Fitting a Nanobody to a Streptomyces YbaB/EbfC Protein

A helical surface that mixes nonpolar and charged side chains poses a problem of balance: a binder must displace water without crowding atoms or leaving buried polar groups unpaired. Here that surface belonged to a YbaB/EbfC family nucleoid-associated protein from Streptomyces, and the binder was a nanobody with three binding loops, CDR1 to CDR3. All structures were computed, and effects on binding were predicted from them rather than measured.

Target sequence: MLAAALRRDAADLDVYAQVLSGSLAEALPPGAVELERKRSVADRMAGREGRIQRAEVTLGDDRLVLTMAHGRVAAEVVKVVRGVALSRTPVEMDDWARRLARAITDRARSDARARAALERLVVGEQ

Starting nanobody: QVQLQESGGGLVQAGGSLRLSCAASGTSVSRSATGWYRQAPGKEREFVATIIVFGITSYADSVKGRFTISRDNAKNTVYLQMNSLKPEDTAVYYCAVSRSYRNSRAYWGQGTQVTVSS

Modelled complex:
Amino acid sequence: MLAAALRRDAADLDVYAQVLSGSLAEALPPGAVELERKRSVADRMAGREGRIQRAEVTLGDDRLVLTMAHGRVAAEVVKVVRGVALSRTPVEMDDWARRLARAITDRARSDARARAALERLVVGEQ
Amino acid sequence: QVQLQESGGGLVQAGGSLRLSCAASGTSVSRSATGWYRQAPGKEREFVATIIVFGITSYADSVKGRFTISRDNAKNTVYLQMNSLKPEDTAVYYCAVSRSYRNSRAYWGQGTQVTVSS
């Protein structure tokens, strides 16, 4: 199933990070999701967490990365072996999403806890 | 105000196909979690399929390989393509949407009847 086109503005990155670190985190290996935020002076004064600048999802040797660049979300896949980044490949947002979706659906095929997490995304929090 | 309208149900012979639609207003399906559920007489409502942001989908084992959930962001509509229908697929089908991942209140449509004759 092809992923629908994904929006790439700053508000969209916040939604993506919220989904990755919250609802989808249970469908991923522990610690797979890492987020980086940037706090403005106003954010620090108000005690706010700031805006997401980078989100990373580790899937084996691959890290699926979303970064805020020039007001737009940029996607890439970083190959990491033994803590060393061997390559960085820019990808389209749809390709990025497809890789993530494949990994999650493969995990849910053999892991009932991951499958239940996906099923709860619509009605599980009522 | 979120409103969901299901359509596309009806009577079909076993082995046939139907496509259900869930047209949404008051929320964006592109940023929402949307699912299909079904309820047969005398049974509890059961999960059928879900689609979320990133295009990630999940299916109940009983429909995997036969049903496909998809989304048209321009029409703000989610679909359930049902192929190779069986009599045990007979049920009222409901769509549900979670409007925000931070606000997990689910909104439900009124349902559409699917009847599969042998």
């Amino acid at each position: 199933m092809l992923a629908a086109a994904l929006r790439r503005d700053a508000a969209d990155l916040d939604v993506y990070a919220q989904v990755l670190s919250g609802s989808l985190a249970e469908a991923l290996p522990p610690g797979a999701v890492e987020l980086e935020r940037k706090r403005s002076v106003a954010d620090r004064m108000a005690g706010r967490e700031g805006r997401i600048q980078r989100a990373e999802v580790t899937l084996g040797d691959d890290r699926l990365v979303l970064t805020m660049a020039h007001g737009r979300v940029a996607a890439e896949v970083v190959k990491v072996v033994r803590g060393v980044a061997l390559s960085r490949t820019p990808v389209e947002m749809d390709d990025w999403a497809r890789r993530l979706a494949r990994a999650i659906t493969d995990r849910a095929r053999s892991d009932a806890r991951a499958r239940a997490a996906l099923e709860r995304l619509v009605v599980g929090e009522q | 105000q979120v409103q969901l309208q299901e359509s596309g149900g009806g009577l079909v012979q076993a082995g046939g196909s139907l496509r259900l639609s869930c047209a949404a207003s008051g929320t964006s399906v592109s940023r929402s979690a949307t699912g299909w559920y079904r309820q047969a007489p005398g049974k509890e409502r059961e999960f059928v399929a879900t689609i979320i942001v990133f295009g990630i989908t999940s299916y109940a084992d009983s429909v995997k390989g036969r049903f496909t959930i998809s989304r048209d962001n321009a029409k703000n509509t989610v679909y359930l393509q049902m192929n190779s229908l069986k009599p045990e697929d007979t049920a009222v089908y409901y769509c549900a949407v979670s409007r925000s991942y931070r606000n997990s209140r689910a909104y439900w449509g009124q349902g559409t009847q699917v009847t599969v004759s042998s």

Numbering ran sequentially along each chain. Every step made swaps in the working design, the best nanobody so far.

1. R31S in CDR1 and I56P in CDR2 were made in the starting nanobody, which had no reliable placement on the target and hence no assignable contacts. Predicted affinity fell, and both swaps were dropped. The variant could not be placed reliably either, so contacts offered no explanation.

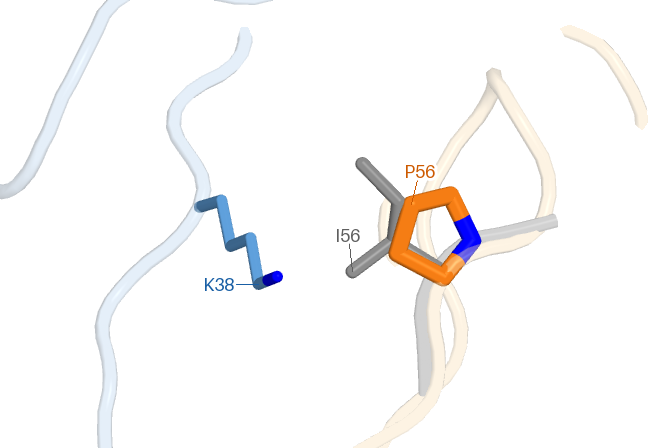
I56P near target Lys38, with the old binder laid onto the new pose (in close-ups, the old side chain is gray, the new one orange and target residues blue). In every panel, a dashed line is a polar contact in that particular model; the discussion ignores those that don't recur across predictions.

2. V53I and F54W enlarged neighboring CDR2 residues whose contacts were likewise undefined. Predicted affinity rose, giving a new working design with a credible pose. Ile53 lay against target Val15, Tyr16 and Val19. Trp54 hydrogen-bonded to target Tyr16 and nestled among Tyr16, Val19, Trp96, Ala97 and Leu100. The added nonpolar bulk probably filled this patch better, although the step did not separate the two swaps.

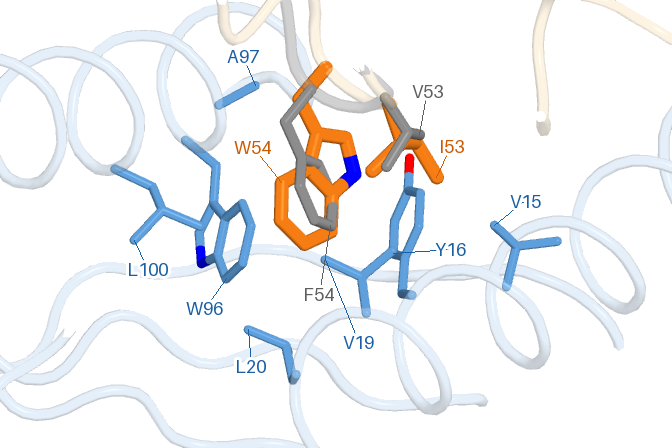
F54W and V53I with target Val15, Tyr16, Val19, Leu20, Trp96, Ala97 and Leu100.

3. W54F and S58G altered CDR2, where Trp54 bonded to target Tyr16 within the nonpolar patch and Ser58 rested on target Leu118. The pair lowered predicted affinity and was discarded. No dependable pose remained. A smaller ring, a backbone loosened by glycine, or both could have been responsible.

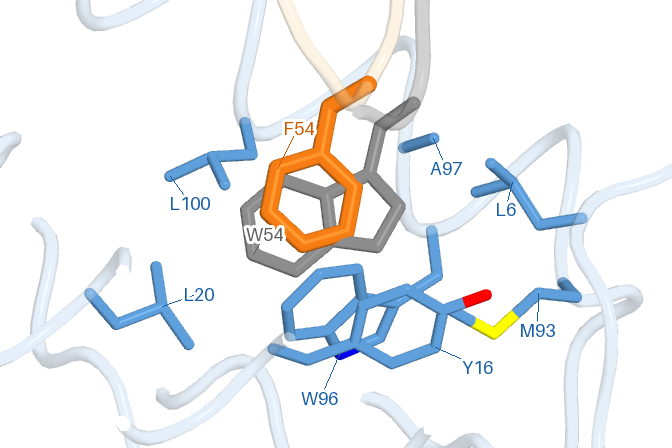
W54F with target Leu6, Tyr16, Leu20, Met93, Trp96, Ala97 and Leu100.

4. T57S changed a CDR2 residue with no consistent target contact. Y101M replaced a CDR3 tyrosine that lay against target Gln18 and Val19, with a backbone hydrogen bond to Gln18. Predicted affinity fell sharply, so the working design stood. The new contacts were uncertain, but flexible methionine may have been a poor substitute for a flat ring.

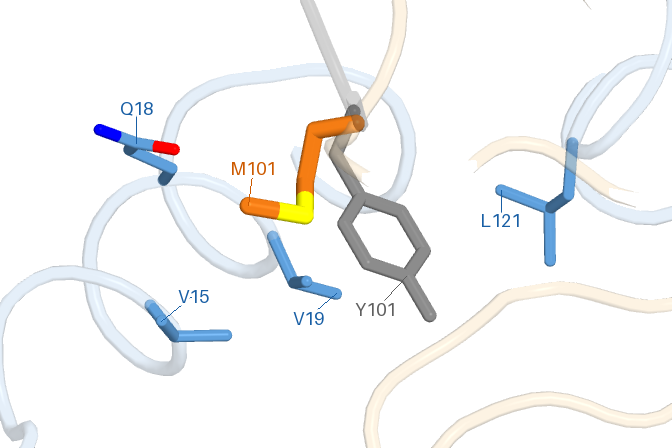
Y101M with target Val15, Gln18, Val19 and Leu121.

5. T50K in CDR2 came with A106P in CDR3. Thr50 had grazed target Leu118 and Val122, and Ala106 had grazed target Val122 and Val123. A steep fall in predicted affinity ruled out the pair, and the pose became uncertain. Lysine may have brought an unpaired charge into nonpolar surroundings, or proline may have distorted its loop.

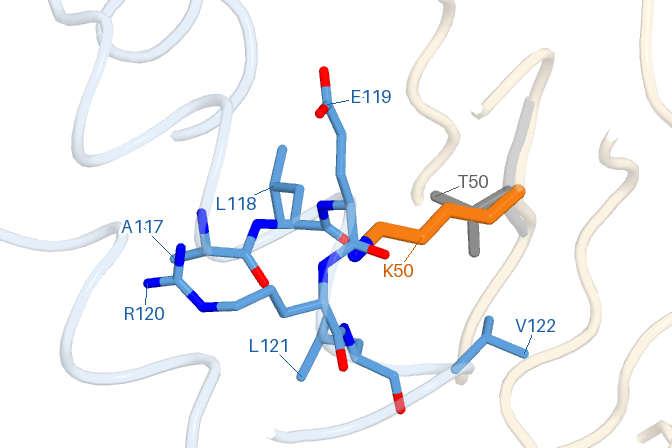
T50K laid onto the earlier pose, with target Ala117 through Val122.

6. R31W and G35M both lay in CDR1. Arg31 had formed a salt bridge with target Asp12 and leaned on Val15, while Gly35 just reached target Val122. Predicted affinity dropped substantially, and neither swap was kept. The variant lacked a convincing placement, perhaps because the rigid indole or the added methionine side chain could not be accommodated.

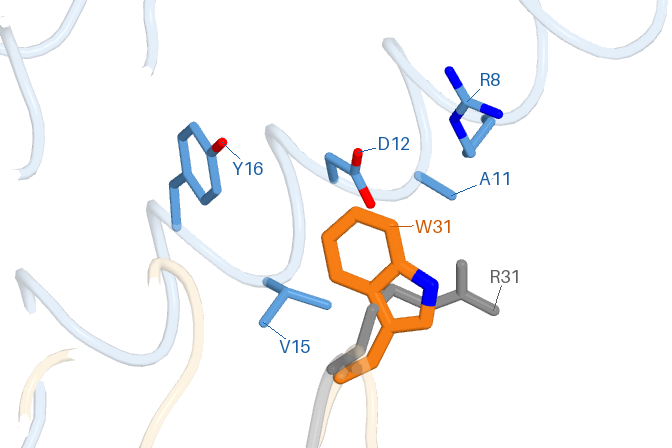
R31W laid onto the earlier pose, with target Arg8, Ala11, Asp12, Val15 and Tyr16.

7. I53F changed the CDR2 residue lying against target Val15, Tyr16 and Val19. R102A removed a CDR3 arginine that hydrogen-bonded to target Ser21 but sat near the like charge of target Arg37. The fall in predicted affinity was large, and the pair was rejected. No clear pose emerged. Crowding by phenylalanine or loss of the hydrogen bond may have outweighed any relief from repulsion.

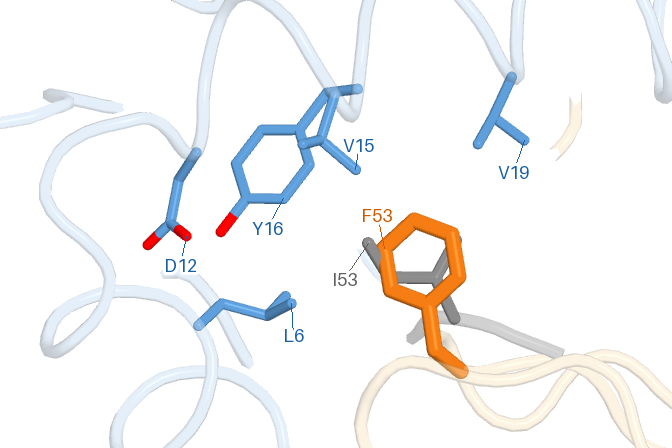
I53F with target Leu6, Asp12, Val15, Tyr16 and Val19.

8. T34V in CDR1 and S98N in CDR3 both faced target Val122, which Thr34 brushed and Ser98 contacted more fully. Predicted affinity rose, and both were carried forward. Val34 still made only light contact, but Asn98 added a hydrogen bond to the Val122 backbone, plausibly through its longer reach. Elsewhere, binder Tyr37 met Val122, and binder Asp61 formed a salt bridge with target Arg115. Ile53 lost target Val15, while Ser100 and Tyr101 lost their hydrogen bonds to target Gln18, so a broader shift may also have contributed.

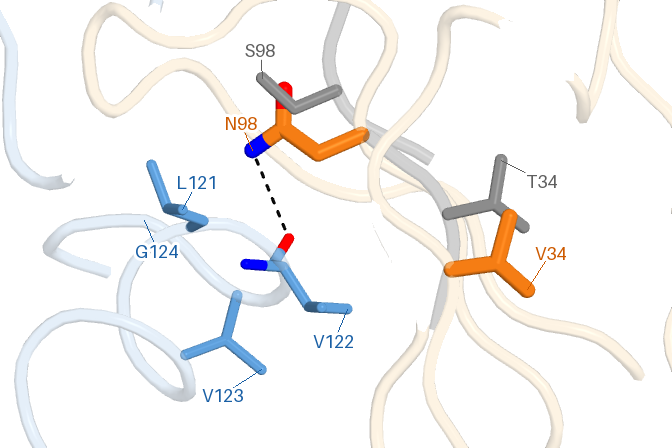
S98N and T34V with target Leu121, Val122, Val123 and Gly124.

9. A33T enlarged a CDR1 residue seated against target Leu121 and Val122, and S104T enlarged a CDR3 residue that skimmed target Gly124. Predicted affinity fell steeply, leaving the working design unchanged. The variant's placement was unreliable; branched threonine may have been too large for the space that alanine occupied.

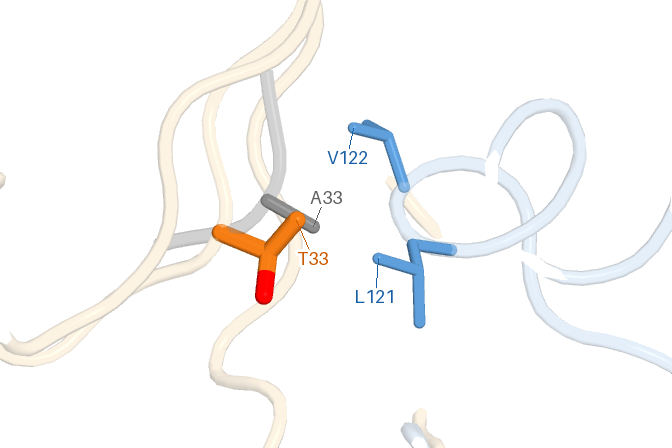
A33T with target Leu121 and Val122.

10. A96Y and Y101H altered CDR3, where Ala96 lightly touched target Val122 and Tyr101 now rested on target Val19 and Leu121. Together they lowered predicted affinity greatly and were set aside. New contacts could not be assigned. Tyrosine may have overfilled position 96, or the more polar histidine may have suited its nonpolar neighbors poorly.

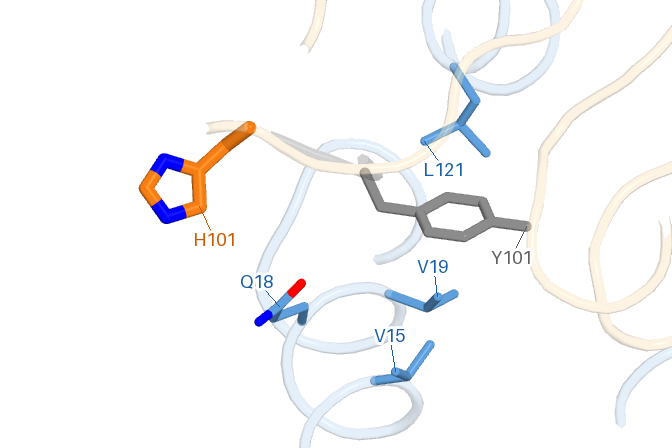
Y101H laid onto the earlier pose, with target Val15, Gln18, Val19 and Leu121.

11. I53V shortened the CDR2 residue touching target Tyr16 and Val19, while N98Y replaced the CDR3 amide bonded to the backbone of target Val122. Predicted affinity fell far below that of the working design, which was retained. No trustworthy pose was found. Thinner packing at 53, or a bulky ring disrupting the bond at 98, could account for this.

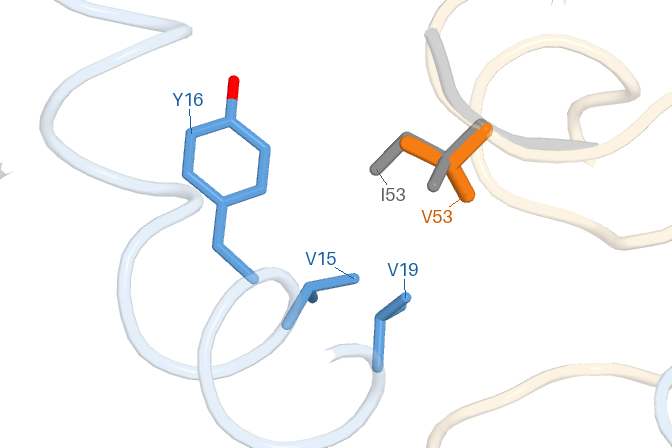
I53V laid onto the earlier pose, with target Val15, Tyr16 and Val19.

12. Y59T in CDR2 and Y101S in CDR3 removed two rings. Tyr59 had brushed target Arg115, and Tyr101 had covered target Val19 and Leu121. Predicted affinity fell, so both tyrosines stayed. Neither new residue held a steady contact, and Trp54 lost target Val19, although binder Tyr37 gained a hydrogen bond to the backbone of target Glu119. The lost packing probably outweighed that bond.

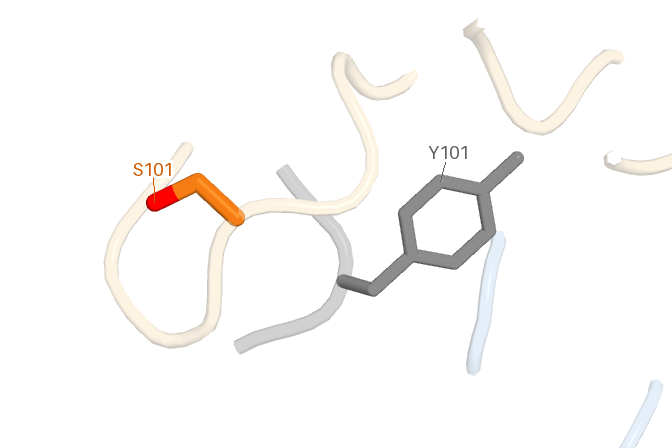
Y101S with the old binder laid onto the new pose and no target residue close enough to draw.

13. W54F in CDR2 and Y101F in CDR3 kept aromatic rings but removed their polar groups. Trp54 had sat among target Tyr16, Val19, Leu20, Trp96, Ala97 and Leu100, and Tyr101 against target Val19 and Leu121. Predicted affinity held about level, and the working design stood. Phe54 occupied the same pocket, losing target Val19 but adding Leu6 and Leu24, while Phe101 had no consistent contact. The pocket thus seemed to accept either ring, suggesting that the fall in step 3 involved S58G or the different surrounding sequence.

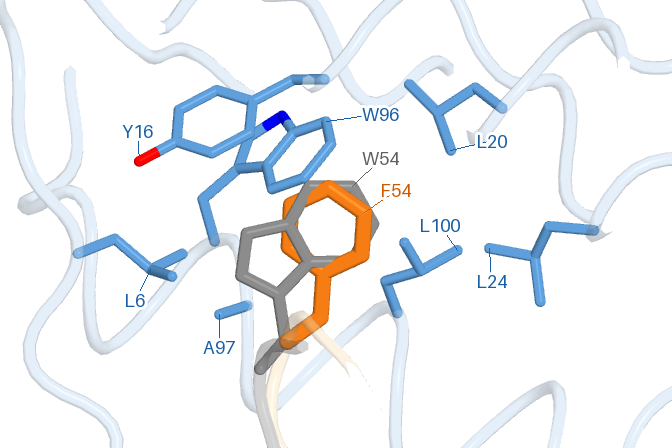
W54F with target Leu6, Tyr16, Leu20, Leu24, Trp96, Ala97 and Leu100.

14. S32A changed a CDR1 residue without a steady partner, and S58M changed the CDR2 serine on target Leu118. A rise in predicted affinity brought both into the working design. Ala32 still lacked a partner, whereas Met58 lay on Leu118, where its long nonpolar chain probably suited leucine better than a hydroxyl had. Trp54 also reached target Met93, and binder Lys64 traded one nearby like charge, target Arg115, for another, Arg109.

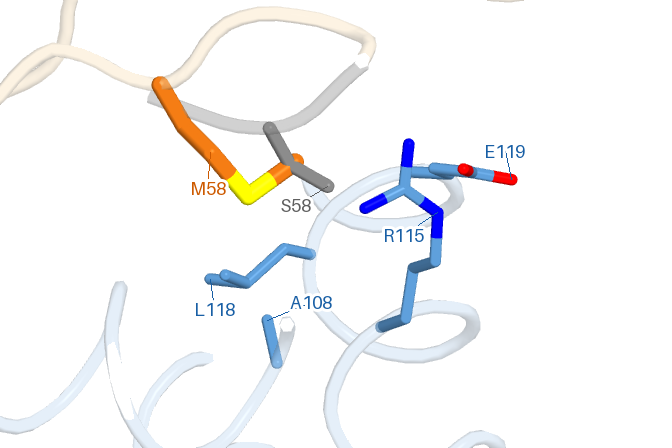
S58M with target Ala108, Arg115, Leu118 and Glu119.

15. R31I replaced the CDR1 arginine salt-bridged to target Asp12, and S104G trimmed a CDR3 serine that grazed target Val123 and Gly124. Predicted affinity rose, and both swaps were kept. Ile31 settled against target Val15, Gly104 brushed Val123, and binder Asn103 met Gly124. Trp54 lost target Met93, and Lys64 was no longer near target Arg109. Nonpolar contact may have been worth more than a salt bridge competing with water, though glycine could also have helped CDR3 settle.

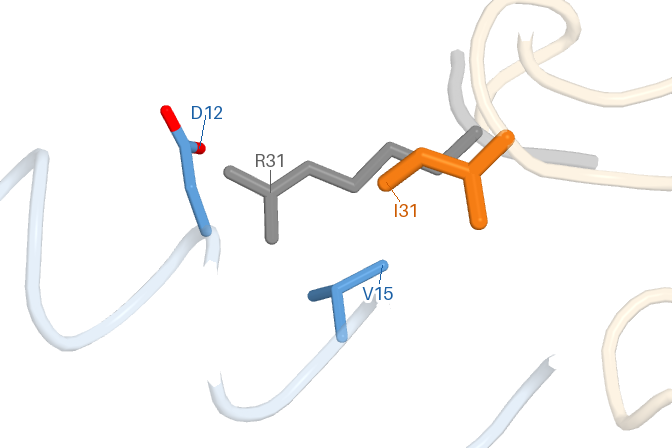
R31I with target Asp12 and Val15.

The working design after step 15 was the best overall, carrying R31I, S32A, T34V, V53I, F54W, S58M, S98N and S104G. Its predicted affinity was far above that of the start, and its interface was modelled with moderate confidence.

Final nanobody: QVQLQESGGGLVQAGGSLRLSCAASGTSVSIAAVGWYRQAPGKEREFVATIIIWGITMYADSVKGRFTISRDNAKNTVYLQMNSLKPEDTAVYYCAVNRSYRNGRAYWGQGTQVTVSS

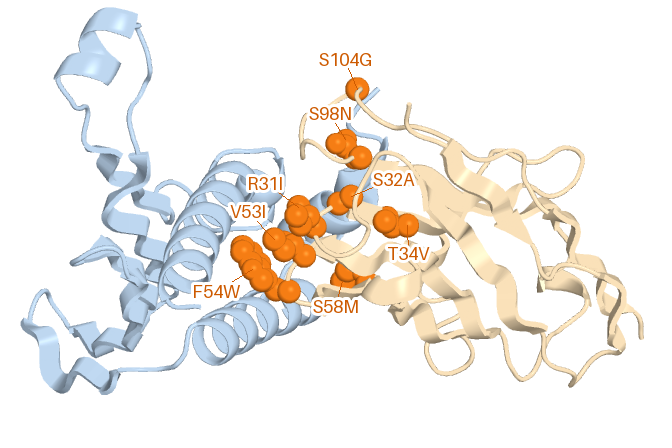
The final complex, with the target pale blue, the binder pale orange and side chains that differ from the start as orange spheres.

Against this target, the predictions favored broad nonpolar contact supported by hydrogen bonds. In CDR2, that meant isoleucine at 53 against target Tyr16 and Val19, and an aromatic ring at 54 among target Tyr16, Leu20, Leu24, Ala97 and Leu100. Nonpolar Ile56 met target Ala101 and Ile104, while Met58 lay along target Arg115 and Leu118. In CDR1, the favored design put isoleucine at 31 on target Val15 and a small alanine at 33 on target Leu121.

In CDR3, the predictions favored an amide at 98, bonded to the backbone of target Val122, and a ring at 101, where tyrosine covered target Val19 and Leu121 and made backbone hydrogen bonds with Ser23. Binder Tyr37, Ala106 and Trp108 gathered around target Val123. Because swaps came in pairs, the cautions remained tentative, but the predictions disfavored added bulk at binder positions 33, 35 and 96, large rings at 31, 53 and 98, lysine at 50, proline at 56 or 106, and methionine, histidine or serine at 101.